The target is the transcriptional repressor TraM from Brucella intermedia: MGREDLESLAVDALVEHRKLAAKAEALFGDLPEEQRNGSSPGGPAYLGYVKAMIAMHAQMTALSSLLGVLGYVPAVPEP

The starting antibody Fv, with its heavy chain (HC) and light chain (LC) each numbered sequentially, is: VH: EVQLVQSGAELKKPGESLKISCKASGYNFTGQYMVWVRQMPGEGLEWMGSIFPILSFTRYSLSFEGRVTFSVDKSTTTAYLQWSSLKVSDSAIYYCARHVLRPSGDSRLDPWGQGTLVTVSS VL: DIVMTQSPSSLSASVGDRVTITCRASQSIGGYLNWYQQKPGKAPKVLIYAARSLESGIPSRFSGSGSGSHFTLTISSLQPEDFATYYCQETWLILLLTFGQGTKVEIK

Modelled complex:
């Protein structure tokens, strides 16, 4: 696989990373304050946040592998 | 009243092991990242890596992978940074910080611990 | 990693001066940038988040601007307590955080 193809895969993975990160950030922001500050146990909203964090971490493994093979973080084209 | 209180200064010799601590209070410890940052004498801030306590997911920066280990004790809401074999070049101040995830770019490192000075010399 | 480059590395200024510090990212990071202040012997603290939002309790003489890959921190009227080192930090890559190398501000 050539460098241009590898770079394209890395760019796609970086875009996906930002998408998953934004989802986790939004779900954290939607949590009731008691769940953000730890004064209340979990619940469906907290579980949704944790699931988004798991998805982001799982995808990060693939992203880290791609960046390791490529040797640099490529620029993501602006829309 | 979110607080991160770090263990005291350490004076060590090369080759010794070390484990320093960061005690967290006032927030949901298991649901947010803990970040470790190194600051070498007279130098800037250097991200070492992060740990997500619920699942102990870790991410180390390339410079620190294999050099340090992050861990947590959820029952005491304490994060740990440890070396198996210190080098003189590990002499630095080490900070812990909470990574607050927020939408719309509102994410930031807040608060920071007070720092732990580690001095490694013969 | 996304490389964050600050300029200048240090500067000296008088009380009352307008001070500008720049931060450049090696690729576009949108508005995903924070500024931290670190006084000697102290932990860093947040000044600005999301490129231009002022953290609670920070004096209004501090402001942030920019987006994409070029950002500035401005102190409109430098005060004696502003003697510190300032760091930018990208927050686009949540799991690969990067700081600028810092800018030391000295008061004449």

All structures and effects on binding here are computed, and none has been tested by experiment.

Problem: The first trial pairs HC N28I in CDR-H1 with HC F52D in CDR-H2. How does it compare with the start?

Solution: It is predicted to diminish binding. HC N28 hydrogen-bonds to target Y46 and the backbone of target Q35, whereas isoleucine has no polar side chain and only packs on target R36. HC F52 lies against target M53 and H57, but aspartate hardly reaches the methionine. Either loss could be responsible.

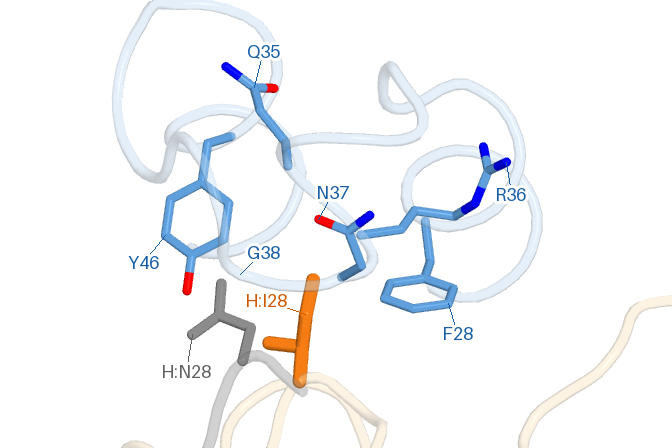
HC N28I near target Q35, R36 and Y46, with the old side chain gray, the new one orange and target residues blue. In every panel, a dashed line is a polar contact in that particular model; the text goes by what most predictions agree on, which may be fewer bonds.

Problem: What happens when HC N28L is combined with HC F57N in CDR-H2?

Solution: The pair scores below the start. HC L28 packs on target Y46 and makes a backbone hydrogen bond with target R36, but gives up the asparagine's bonds. HC N57 keeps the ring's contact with target H57 and loses target I54, a hydrophobic partner probably better served by phenylalanine.

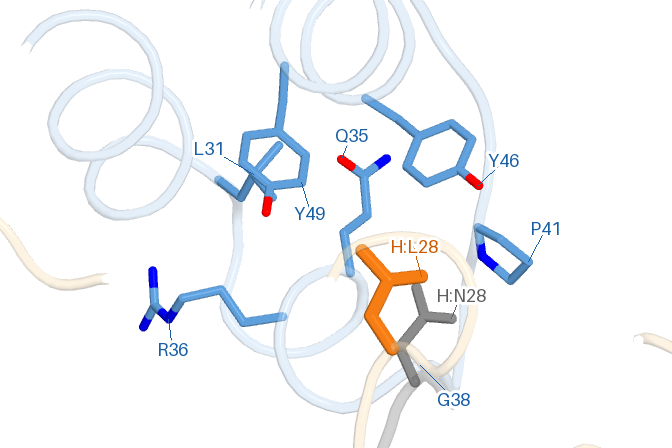
HC N28L beside target Q35, R36 and Y46.

Problem: In CDR-L3, what do LC L93V and LC I94G do together?

Solution: They are expected to hurt. LC V93 gains packing on target L14 and a backbone hydrogen bond to target H17. However, LC I94 rests on target A21, and glycine leaves only a faint contact with target H17. Removing that side chain may cost both packing and loop rigidity.

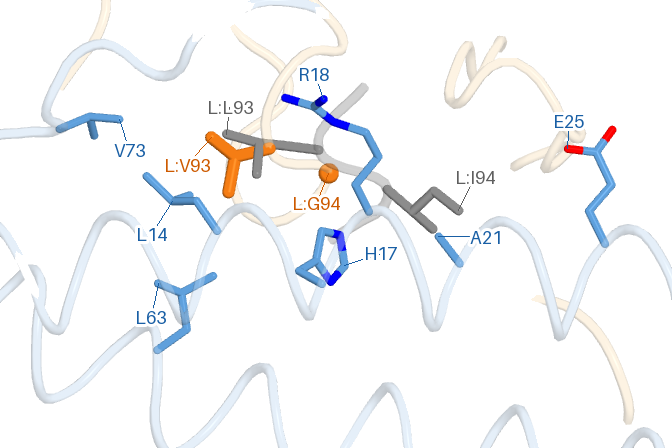
LC L93V and I94G with target L14, H17 and A21.

Problem: What is the effect of LC W92D alone, also in CDR-L3?

Solution: This design is predicted to bind more weakly. The tryptophan covers target L14 and R18, and its backbone hydrogen-bonds to that arginine. Aspartate trades these contacts for a salt bridge with target R18, which also loses its packing against LC Y32. The charge pair apparently cannot replace a broad aromatic surface.

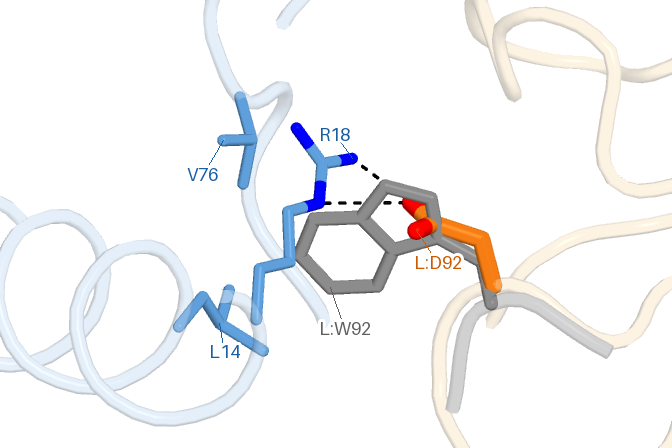
LC W92D facing target L14, R18 and V76.

Problem: How do HC R102W and HC P103T in CDR-H3 fare alongside LC I94L and LC L95N?

Solution: The set is predicted to be harmless, but no better, so the start is retained. HC W102 removes a positive charge near target R36 and packs on target F28. LC L94 moves to target H17 and M56, while LC N95 adds hydrogen bonds to target S64 and the backbone of target M60. Against this, HC T103 loses proline's contact with target E25, and HC Y33 loses its bond to target H57. Gains and losses may cancel.

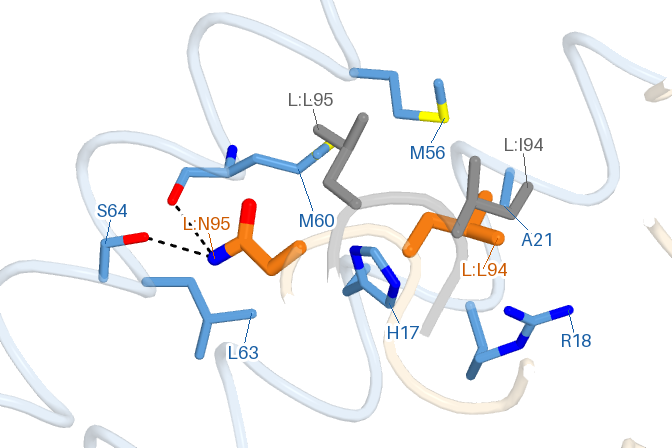
LC I94L and L95N among target H17, M56, M60 and S64.

Problem: Does HC R59T, in CDR-H2, change anything?

Solution: It scores about level with the start and is not kept. The long arginine hydrogen-bonds to target S64, while threonine only grazes target H57 and M60. That bond seems dispensable.

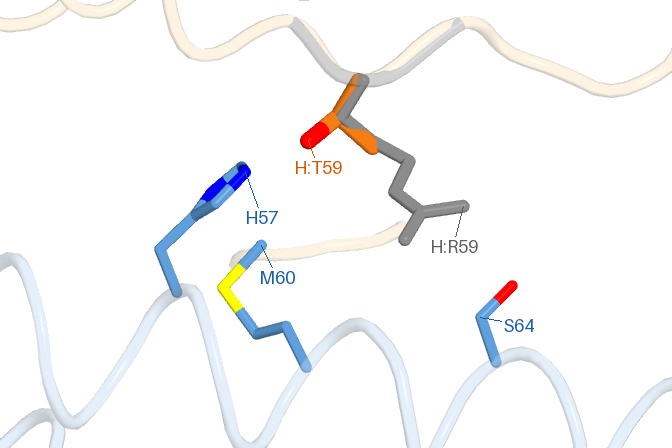
HC R59T near target H57, M60 and S64.

Problem: What follows from HC Y27F, Y33G, L55G and P103I, spread over all three heavy-chain loops?

Solution: The combination is predicted to be harmful. HC G33 gives up tyrosine's packing on target M53, M56 and H57, and HC G55 no longer reaches target I54. HC I103 does gain contacts with target R18 and A22, and HC position 27 stays marginal. The two glycines, which uncover a largely hydrophobic stretch of helix, are the likeliest cause.

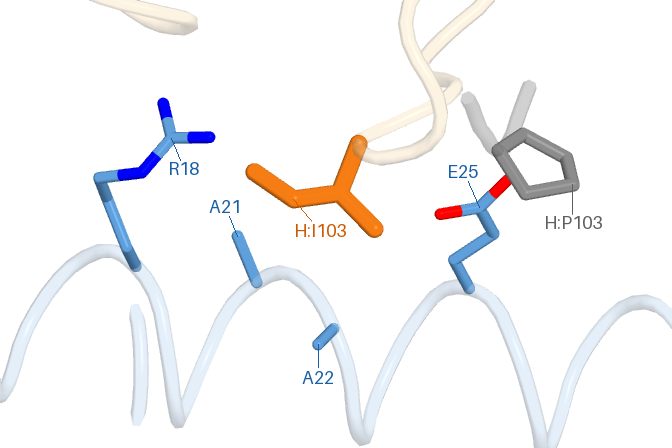
HC P103I with target R18, A22 and E25, the old binder laid onto the new pose.

Problem: What if HC F52D is paired with HC S107K in CDR-H3?

Solution: The design scores far below the start. No reliable bound arrangement emerges, so there are no new contacts to read. Originally HC F52 covers target M53 and H57, and HC S107 hydrogen-bonds to target E25. Both trials containing HC F52D do poorly, hinting that a charge is unwelcome beside the methionine, though neither isolates it.

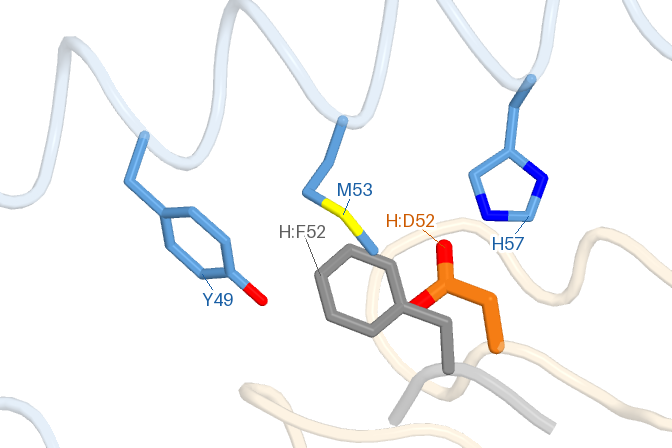
HC F52D with target Y49, M53 and H57.

Problem: What does removing a single carbon through LC I94V do?

Solution: It is predicted to boost binding, and this becomes the best design so far. Valine leaves target A21 to pack on target H17 and M56, with a backbone hydrogen bond to the histidine. LC W92 now engages target H17 too. A compact side chain may let the loop settle closer while keeping packing that glycine lacks. Leucine makes similar contacts without a net gain, but its accompanying mutations cloud the comparison.

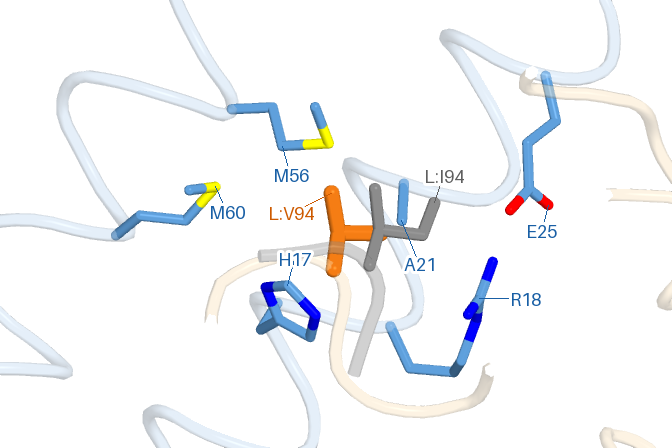
LC I94V beside target H17, A21 and M56.

Problem: With LC V94 in place, how do HC N28E, T30L and F57Q fare together with LC L93T?

Solution: They are expected to hurt relative to the best design so far. HC E28 hydrogen-bonds to target Y46 and Y49, and HC L30 remains peripheral. HC Q57 bonds to target H57 but abandons target I54, and LC T93 leaves target H17. The whole binder shifts, taking HC Y33 off target M53. The new polar bonds may not repay the lost packing.

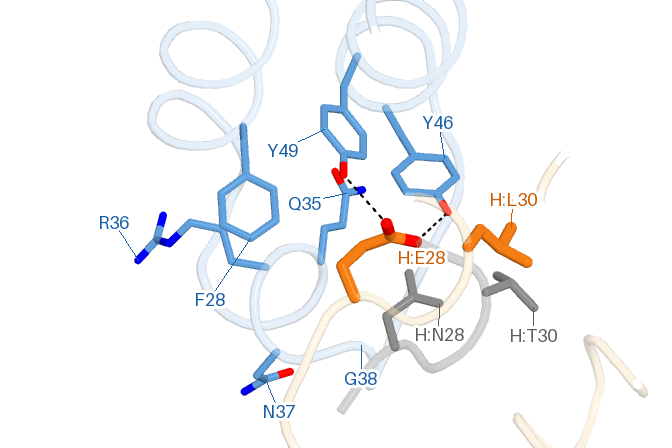
HC N28E and T30L near target R36, Y46 and Y49.

Problem: What about HC G31L in CDR-H1 with HC I54L in CDR-H2?

Solution: This design is predicted to bind more tightly, and both mutations are carried forward. Glycine offers only a backbone hydrogen bond to target Y49. HC L31 keeps it and adds packing on target Y46 and Y49, while HC N28 loses its hold on target Y46. HC L54 sits on target V50 as isoleucine does. Covering the two tyrosines is a plausible source of the gain, although the mutations are not tested separately.

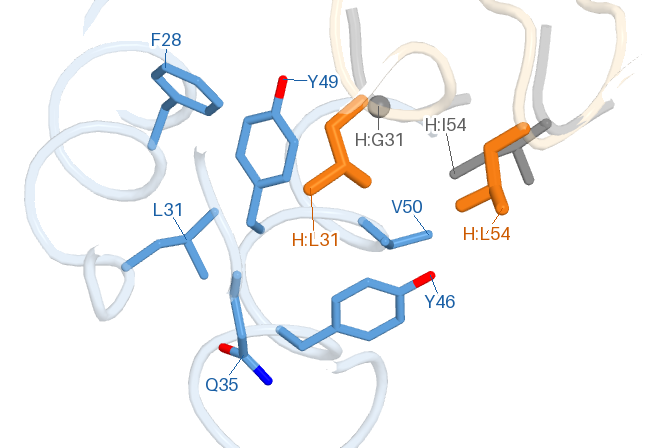
HC G31L and I54L with target Y46, Y49 and V50.

Problem: How does the design respond to HC L31F, Y33F and F57Y, plus HC S104N in CDR-H3?

Solution: It scores far below the best design so far. HC F31 reaches further, adding target L31 and V50. HC F33 lacks the hydroxyl that bonds to target H57, HC Y57 loses target I54, and HC N104 makes no lasting contact. Elsewhere, HC L101 leaves target M53. These modest changes do not clearly explain so large a drop.

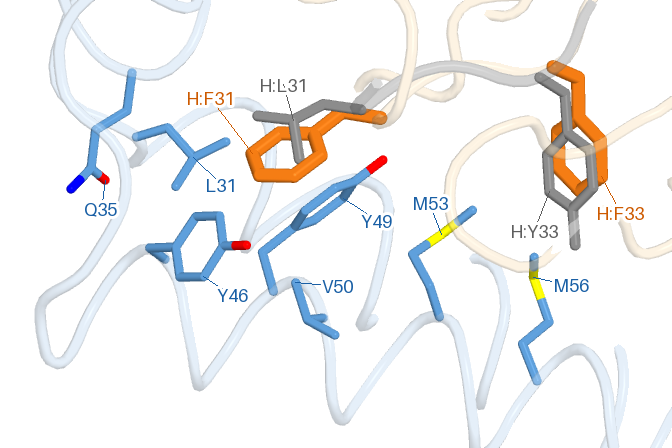
HC L31F and Y33F with target Y46, Y49, V50 and M53.

Problem: What does reversing a charge with HC R59D do?

Solution: It is predicted to make little difference and is set aside. Arginine's hydrogen bond to target S64 gives way to one from aspartate to target H57, while HC Y33 and HC T58 lose their bonds to that histidine. Together with the threonine result, this suggests a tolerant position.

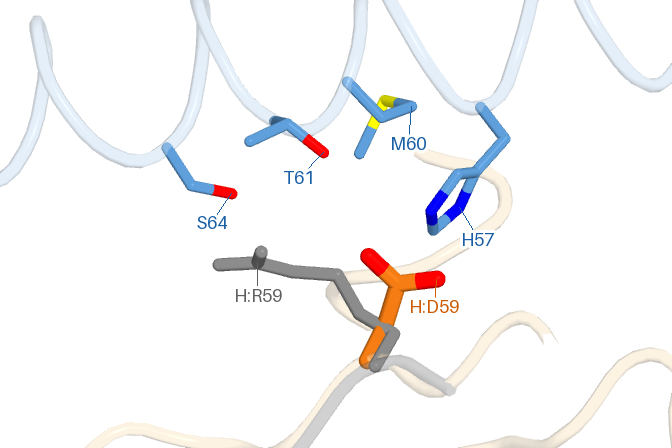
HC R59D near target H57, T61 and S64.

Problem: What comes of combining HC Q32L, L101M and P103K with LC L95E?

Solution: The set is expected to help, and it becomes the best design so far. HC L32 keeps glutamine's contact with target F28, using a more hydrophobic side chain. Flexible HC M101 spans target E25, M53 and M56, where leucine meets only M53. LC E95 still packs on target H57 and M60 and adds a hydrogen bond to the histidine, as HC Y33 loses its own. HC K103 merely brushes target E25 and D30. Fuller coverage of the methionines may contribute, but no single mutation can be credited.

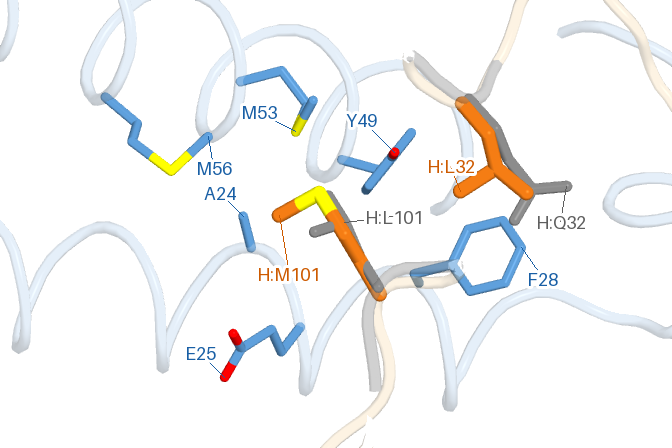
HC L101M and Q32L with target E25, F28, M53 and M56.

Problem: What is the effect of HC L32W with HC R102K?

Solution: The pair is predicted to be neutral and is not adopted. Both positions pack on target F28 before and after, so the larger ring at HC 32 seems to find nothing more to cover.

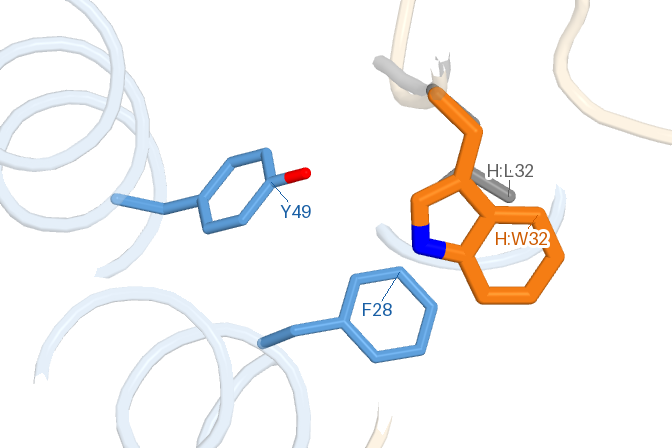
HC L32W beside target F28 and Y49.

The best design overall carries HC G31L, Q32L, I54L, L101M and P103K with LC I94V and L95E. It scores far above the start, and its interface is modeled with confidence: VH: EVQLVQSGAELKKPGESLKISCKASGYNFTLLYMVWVRQMPGEGLEWMGSIFPLLSFTRYSLSFEGRVTFSVDKSTTTAYLQWSSLKVSDSAIYYCARHVMRKSGDSRLDPWGQGTLVTVSS VL: DIVMTQSPSSLSASVGDRVTITCRASQSIGGYLNWYQQKPGKAPKVLIYAARSLESGIPSRFSGSGSGSHFTLTISSLQPEDFATYYCQETWLVELLTFGQGTKVEIK

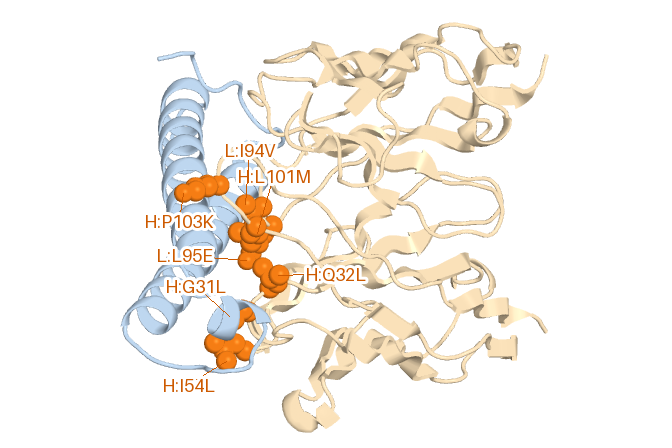
The final complex, with the target pale blue, the binder pale orange and side chains that differ from the start as orange spheres.

The predictions favor a binder that covers TraM's helices with hydrophobic side chains. In the heavy chain, that means leucines at 31 and 32 against target Y46, Y49 and F28, and aliphatic residues at 54 and 55 against target V50 and I54. Aromatic HC Y33, F52 and F57, joined by HC M101, cover the stretch from target M53 to H57. In the light chain, the clearest preferences are tryptophan at 92 over target L14 and R18, and valine at 94 against target H17 and M56. Polar groups appear to fit at HC N28, by the backbone of target Q35, and at LC E95, by target H57, while HC 59 accepts varied side chains.

The predictions disfavor trading LC W92 for a salt bridge. With less certainty, since these mutations come in groups, they also disfavor glycine at packing positions, aspartate at HC 52, and replacing HC N28 or HC F57.